Reshaping a nanobody against a bacterial C1q domain protein

The nanobody studied here covers a patch of strands and neighboring loops on a C1q domain protein from the Bacillus cereus group. The surface mixes leucines, phenylalanines and alanines with charged side chains and exposed backbone. All structures and binding effects below are computed; none of these binders has been made or measured.

Target sequence: MSYYYCKYCDDYKKKEHKCSKNHDKYCDKKNQINVKVDCCCGNKNDPSVRASGFNATSNEDQRISASTLVDVLYQMEQFDYDNEYNPATSTFTAKTAGLYIFNPSIVFNPDNEDVPLSIALALFINNELFTRGIDTEYHARSPQFIGFVVKDTVIVQLNAGDQVKVRVFSPQSGVIAESTSTSFSAGRFPSPA

Starting nanobody: QVQLVESGGGSVQAGGSLRLSCAASGTTIRRYNMGWFRQAPGKEREGVAALLRLPNKAYYADSVKGRFTVSLDNAKNTVYLQMNSLKPEDTALYYCAAQKVTGDDNELTDDADYWGQGTQVTVSA

Co-folded model of the target and the binder:
Amino acid sequence: MSYYYCKYCDDYKKKEHKCSKNHDKYCDKKNQINVKVDCCCGNKNDPSVRASGFNATSNEDQRISASTLVDVLYQMEQFDYDNEYNPATSTFTAKTAGLYIFNPSIVFNPDNEDVPLSIALALFINNELFTRGIDTEYHARSPQFIGFVVKDTVIVQLNAGDQVKVRVFSPQSGVIAESTSTSFSAGRFPSPA
Amino acid sequence: QVQLVESGGGSVQAGGSLRLSCAASGTTIRRYNMGWFRQAPGKEREGVAALLRLPNKAYYADSVKGRFTVSLDNAKNTVYLQMNSLKPEDTALYYCAAQKVTGDDNELTDDADYWGQGTQVTVSA
């Protein structure tokens, strides 16, 4: 008379059986055959949460001209979870609307060490200036090997298809150094589409 | 639906000062090159002052350099033109203009994207 259904085994067991849990073994077959879903599956897995994020770095020194707005090149993709970054154009294209964080960074070696460094690191969306970036004024006279790290953190709401890239402006010429600190990265927050 | 509205024009004696204001709505001015143009009767419209956003630098026509100052207040979303040591030759209709900053275009020209209606400045001898 005394059978009981062990939902961990997905089978009828006699009373002396110890029902032990195993999600692969004991999940209700209803999840497998379209009956009501056992809530033990996917509480923390929202299928709408997209893995979105990339990181790219420079792979060579990039010389820049004085008083010229210049695209920053981040040509070495370290990872790109949803193929949203194009290293050939150094451009991120959001596949879905949402709230994104961007972390542009450069290492800059100005040609003239005798004047204060002034450089703007700017984020452009759809080829239009979004943030002027940081007007960074450095007074360093580093003895020769130390570049200036210029970086920003920008949180922005994007639409699907929005294109994001990094540009710099420096009153003086110099070099954006090849470096792991010359990097561009982003991620998408869990957010409404 | 970006709108620019100028104010602060009027009549003044030579050597006097005026401050023009340009209130923007429908966008934030910190993403635009902003500036002032003027047109005297019978003359072509000319650039007076421009504030470029990269690297946040002001530029002036030679005829006003040292006398005029362009500035902005991001919190009020407003651009200003301070005009000092005014001359009768400064008599004109003054326009506020805004031009988008793009990767290929970082300037303020007669082809600016948005214009105000203008405010009259009259300088009497």

Residues are numbered sequentially along each chain, without an antibody numbering scheme. Mutations are always in the binder, and each trial is compared with the template, the best design so far.

Trial 1. What follows from N56→S + D104→N? In CDR2, N56 rests against the target's R132, while D104 in CDR3 only grazes target N127.

Prediction: The variant comes out far behind, with no reliable pose. Serine may be too short to cover R132, but the lost charge at 104 could also matter.

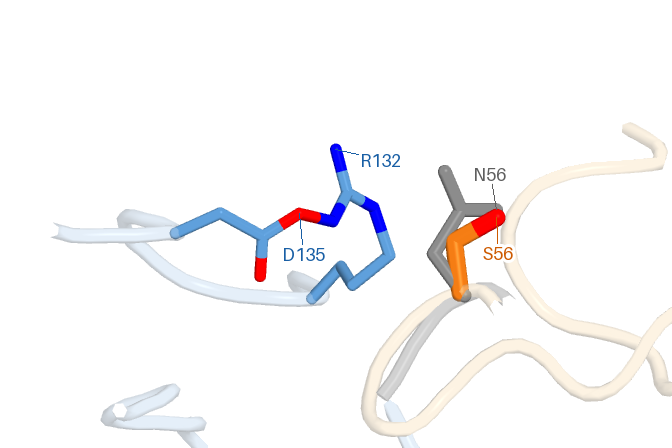
N56→S laid onto the template's pose near target R132 and D135, with the old side chain gray, the new one orange and target residues blue. Dashes in these pictures mark polar contacts in a single prediction; the text counts only contacts that most of the models share.

Trial 2. How does R31→L + V101→M fare? R31 in CDR1 lies against target F130 and hydrogen-bonds to its backbone. V101 in CDR3 contacts target F124 and L129, pairing backbones with the latter.

Prediction: Binding is expected to be much weaker, and the pose is uncertain. Leucine's side chain cannot donate arginine's hydrogen bond, and methionine may fit poorly where compact valine sits.

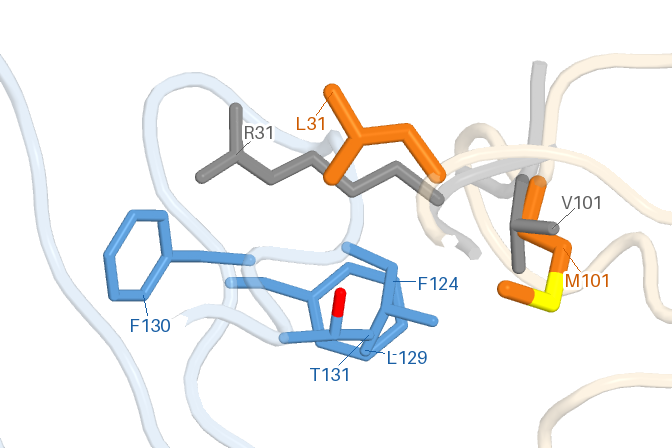
V101→M and R31→L with target F124, L129 and F130.

Trial 3. R53 in CDR2 sits near the like-charged target R132, and K100 in CDR3 forms a salt bridge with target E128. What does R53→V + K100→N do?

Prediction: Predicted binding is reduced, and no dependable pose emerges. Losing the salt bridge plausibly costs more than relieving the repulsion gains.

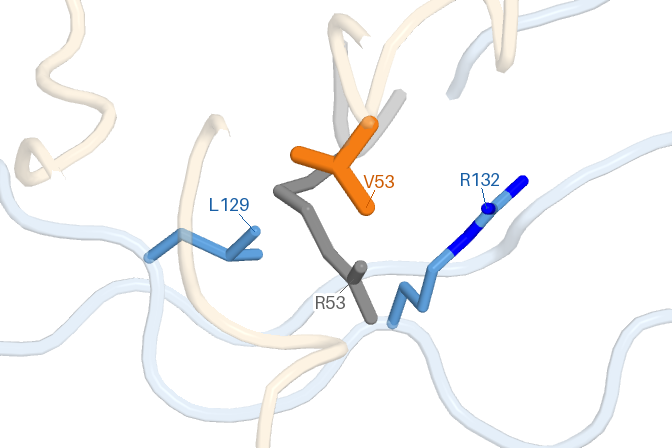
R53→V with target L129 and R132.

Trial 4. What about R53→Y + G103→Q? R53 neighbors target R132, and G103 in CDR3 hydrogen-bonds through its backbone to target N127.

Prediction: The pair is predicted to weaken binding greatly, leaving the placement unclear. Glycine may permit a close approach or backbone shape that other residues cannot, though tyrosine could share the blame.

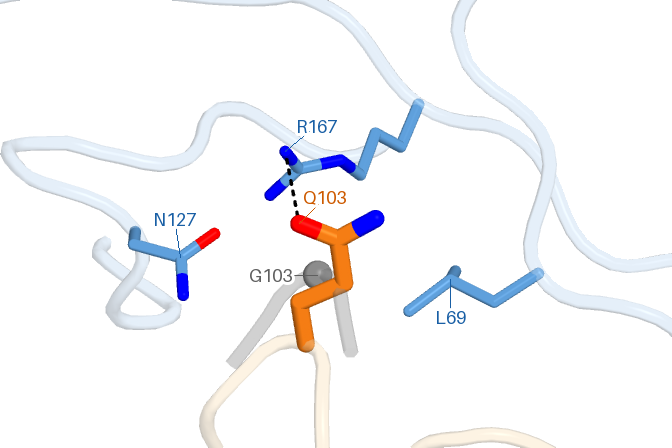
G103→Q with target L69, N127 and R167.

Trial 5. Does R30→S + L54→I help or hurt? R30 in CDR1 just brushes target L129. L54 in CDR2 nestles among target L69, A122, F124, L129 and R132.

Prediction: This design comes out ahead and becomes the template. S30 remains peripheral, while I54 gives up A122 and reaches F169. Isoleucine's branching may suit this hydrophobic patch, or removing a positive charge may help.

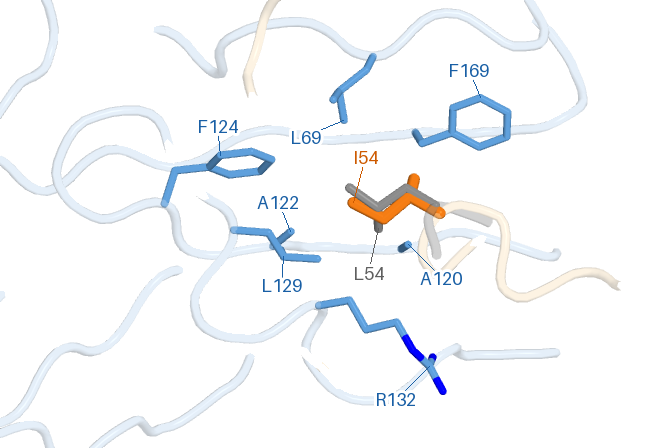
L54→I among target L69, A122, F124, L129, R132 and F169.

Trial 6. R31 bonds to the backbone of target F130, and R53 now leans on target L129, still near R132. What is the effect of R31→L + R53→E?

Prediction: The variant is predicted to bind far more weakly. E53 gains a salt bridge and a backbone hydrogen bond with R132, but L31 merely touches F130. The missing hydrogen bond at 31 is the likelier culprit, since leucine there also accompanies the setback in trial 2.

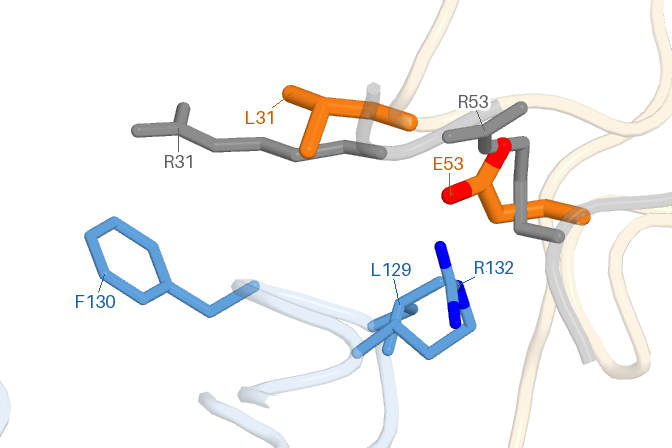
R53→E and R31→L with target L129, F130 and R132.

Trial 7. What happens with R53→Q + D105→N + N106→I? R53 lies between target L129 and R132, whereas D105 and N106 in CDR3 make no lasting target contact.

Prediction: Predicted binding is improved, and all three mutations enter the template. Q53 hydrogen-bonds to R132, I106 settles onto target L69 and F169, and N105 stays free. Elsewhere in the binder, N56 gains a hydrogen bond to R132, G103 pairs backbones with N127, and I54 leaves R132. Relieved repulsion and added hydrophobic coverage probably both contribute.

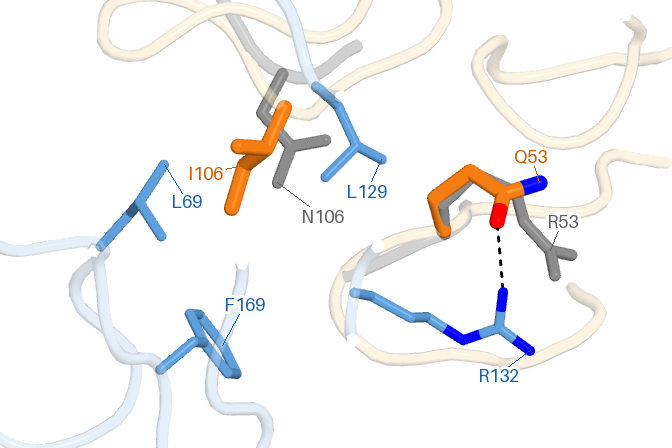
R53→Q and N106→I with target L69, L129, R132 and F169.

Trial 8. I54 contacts target L69, F124 and F169, and G103 bonds to target N127. Where does I54→K + G103→A lead?

Prediction: It falls far behind in the prediction, without a trustworthy pose. Burying lysine's charge among hydrophobic residues beside R132 should be costly, and even a methyl group may disturb position 103.

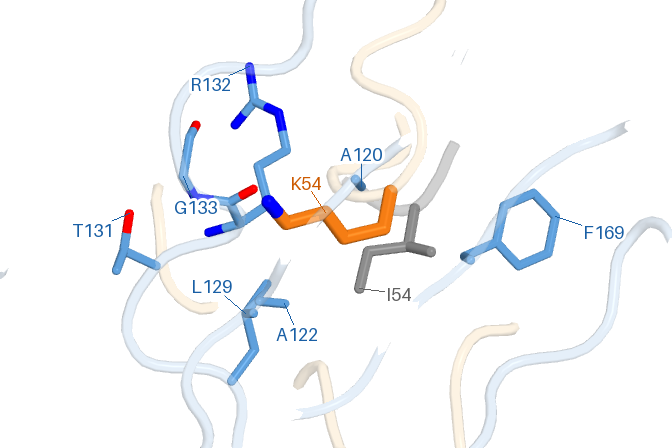
I54→K laid onto the template's pose near target A120, A122, L129, R132 and F169.

Trial 9. What comes of R31→Q + G103→L? The original residues hydrogen-bond to target F130 and N127, respectively.

Prediction: Predicted binding is sharply reduced, and the binder's position is unresolved. Glutamine can donate hydrogen bonds but lacks arginine's reach, while leucine may distort the loop at 103.

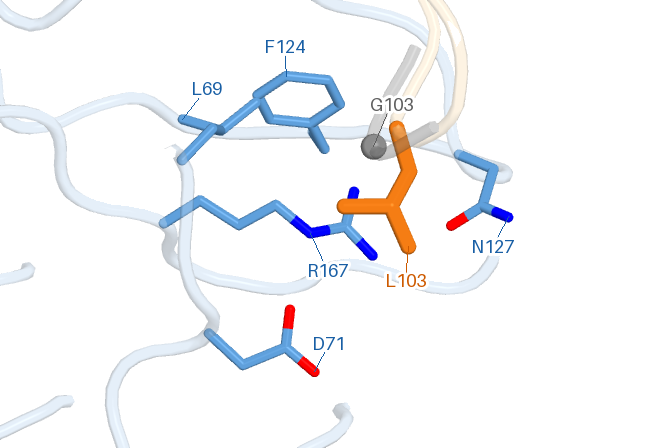
G103→L with target L69, F124, N127 and R167.

Trial 10. In CDR3, T102 presses against target N127, and D104 skims it. How does T102→Y + D104→S compare?

Prediction: The design comes out behind. Y102 touches both N127 and E128, S104 grazes target L69, and binder I54 regains R132. However, N56 loses its hydrogen bond to R132, and G103 shifts some hydrogen bonding from N127 to target R167. This rearrangement may outweigh tyrosine's added contact.

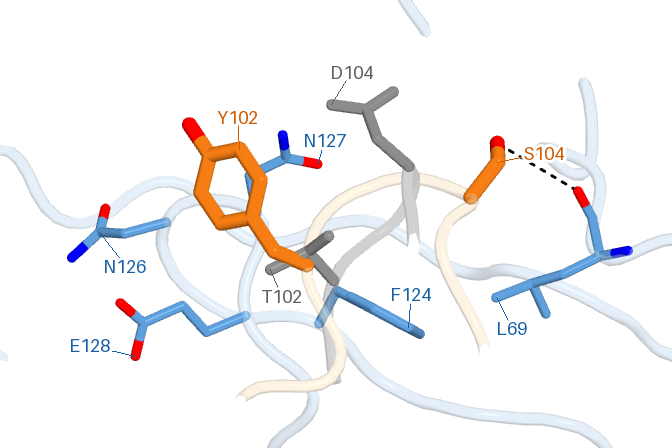
T102→Y and D104→S with target L69, N127 and E128.

Trial 11. What does G103→Y + I106→N bring? G103 pairs backbones with target N127, and I106 covers target L69 and F169.

Prediction: These mutations are predicted to weaken binding substantially. Y103 lies against target R167 without bonding to N127, and N106 has no stable contact, although I54 touches R132 again. Losing both backbone bonding and hydrophobic coverage likely explains the drop.

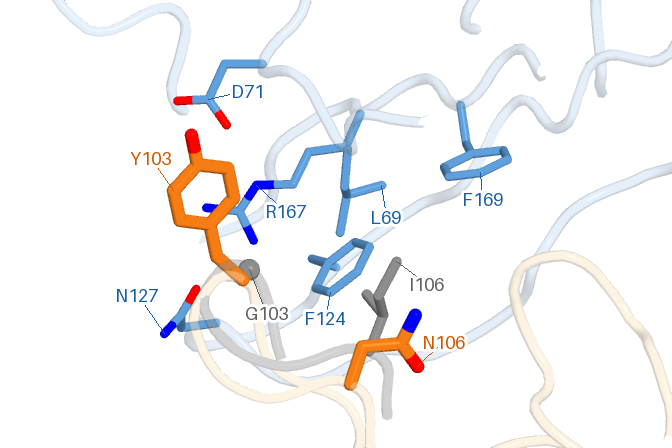
G103→Y and I106→N with target L69, N127, R167 and F169.

Trial 12. R31 engages target F130, while V101 touches target L129 and bonds to its backbone. What results from R31→T + V101→W?

Prediction: The binder comes out well behind, and no convincing pose is found. Threonine is probably too short to reach the F130 backbone, and tryptophan may force the paired backbones apart.

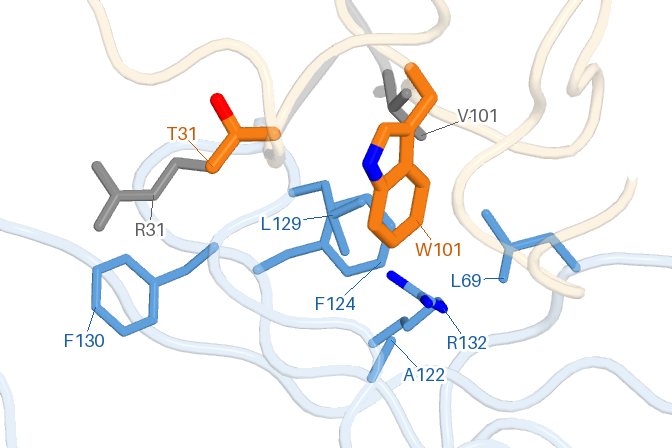
V101→W and R31→T laid onto the template's pose near target F124, L129 and F130.

Trial 13. What is expected of N56→E + D104→H? N56 rests on target R132 and hydrogen-bonds to it, and D104 hardly meets target N127.

Prediction: The variant is predicted to bind more weakly. E56 forms a salt bridge with R132 but approaches the like-charged target D135. H104 touches target V70 and R167 and hydrogen-bonds to D71, while G103 adds a backbone bond to R167. Repulsion from D135 may offset these gains, though the contacts alone do not explain the loss.

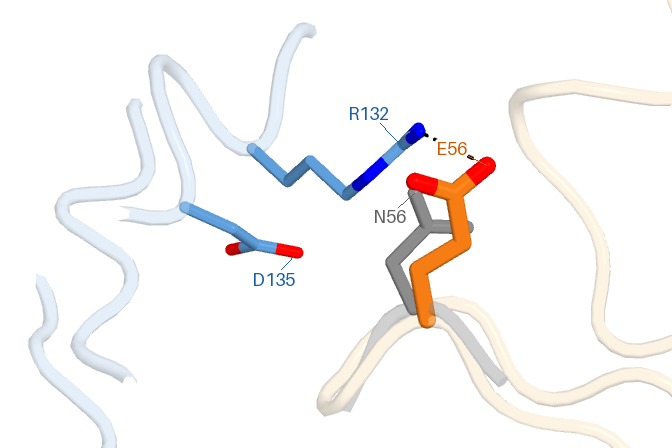
N56→E with target R132 and D135.

Trial 14. Q53 contacts target L129 and R132, I54 meets target L69, F124 and F169, and G103 bonds to target N127. What follows from Q53→T + I54→T + G103→S?

Prediction: Predicted binding is greatly reduced, with the pose in doubt. The threonines probably shorten the reach toward R132 and leave the hydrophobic patch underfilled, and glycine is lost as well.

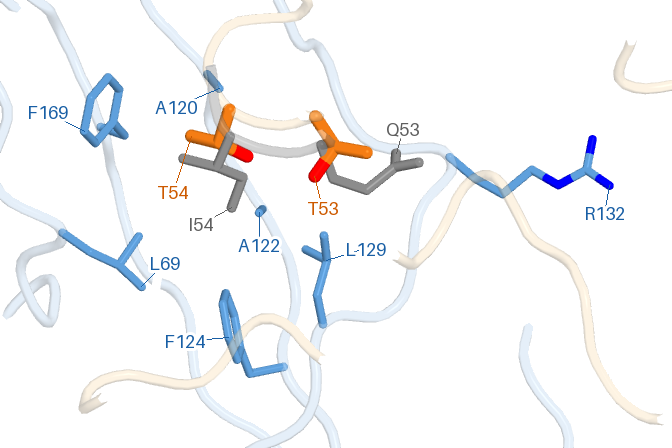
I54→T and Q53→T with target L69, F124, L129, R132 and F169.

Trial 15. How does I54→F + N56→L fare? I54 sits against target L69, F124 and F169, and N56 both touches and hydrogen-bonds to target R132.

Prediction: The pair is predicted to strengthen binding and is kept. F54 retains those neighbors and adds A120, A122, L129 and R132, while L56 lies along R132 without a hydrogen bond. Q53 now packs against R132 with only a backbone hydrogen bond to it, and G103 loses its backbone pairing with N127 but remains bonded to that residue. The ring probably fills space above the small alanines, outweighing the polar losses, though leucine may also help.

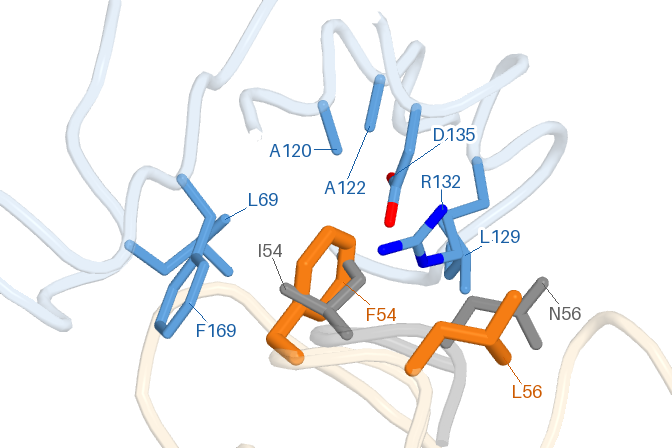
I54→F and N56→L with target L69, A120, A122, L129, R132 and F169.

This design is the best overall, carrying R30→S + R53→Q + L54→F + N56→L + D105→N + N106→I. It comes out far ahead of the start in the prediction, with a confidently modelled interface.

Final nanobody: QVQLVESGGGSVQAGGSLRLSCAASGTTISRYNMGWFRQAPGKEREGVAALLQFPLKAYYADSVKGRFTVSLDNAKNTVYLQMNSLKPEDTALYYCAAQKVTGDNIELTDDADYWGQGTQVTVSA

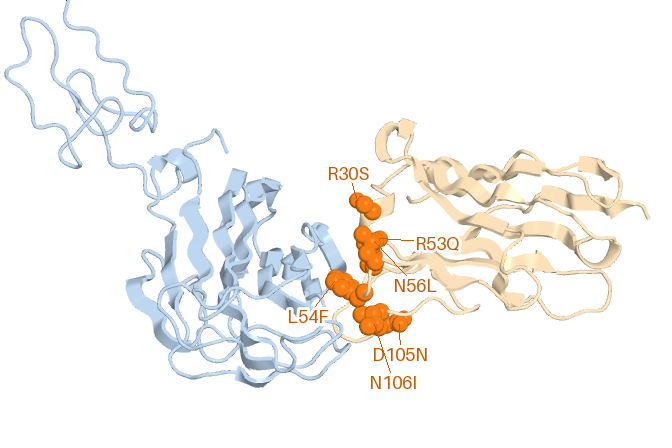
The final complex, with the target pale blue, the binder pale orange and side chains that differ from the start as orange spheres.

Because mutations always come in groups, preferences at single positions are inferences. The predictions favor hydrophobic coverage of the target's L69, F124 and F169, with phenylalanine at binder position 54 extending to A120 and A122, isoleucine at 106, and P55 against F169. Beside target R132 they favor neutral residues, Q53 and L56; designs with glutamate at either position fall behind despite forming salt bridges.

Along target residues 127 to 130, the predictions favor keeping the binder's original anchors: long, hydrogen-bonding R31 at F130, positive K100 at E128, compact V101 at L129, and T102 and G103 at N127. They argue against polar or charged residues at 54, larger residues at 101, replacing R31, and any side chain at 103.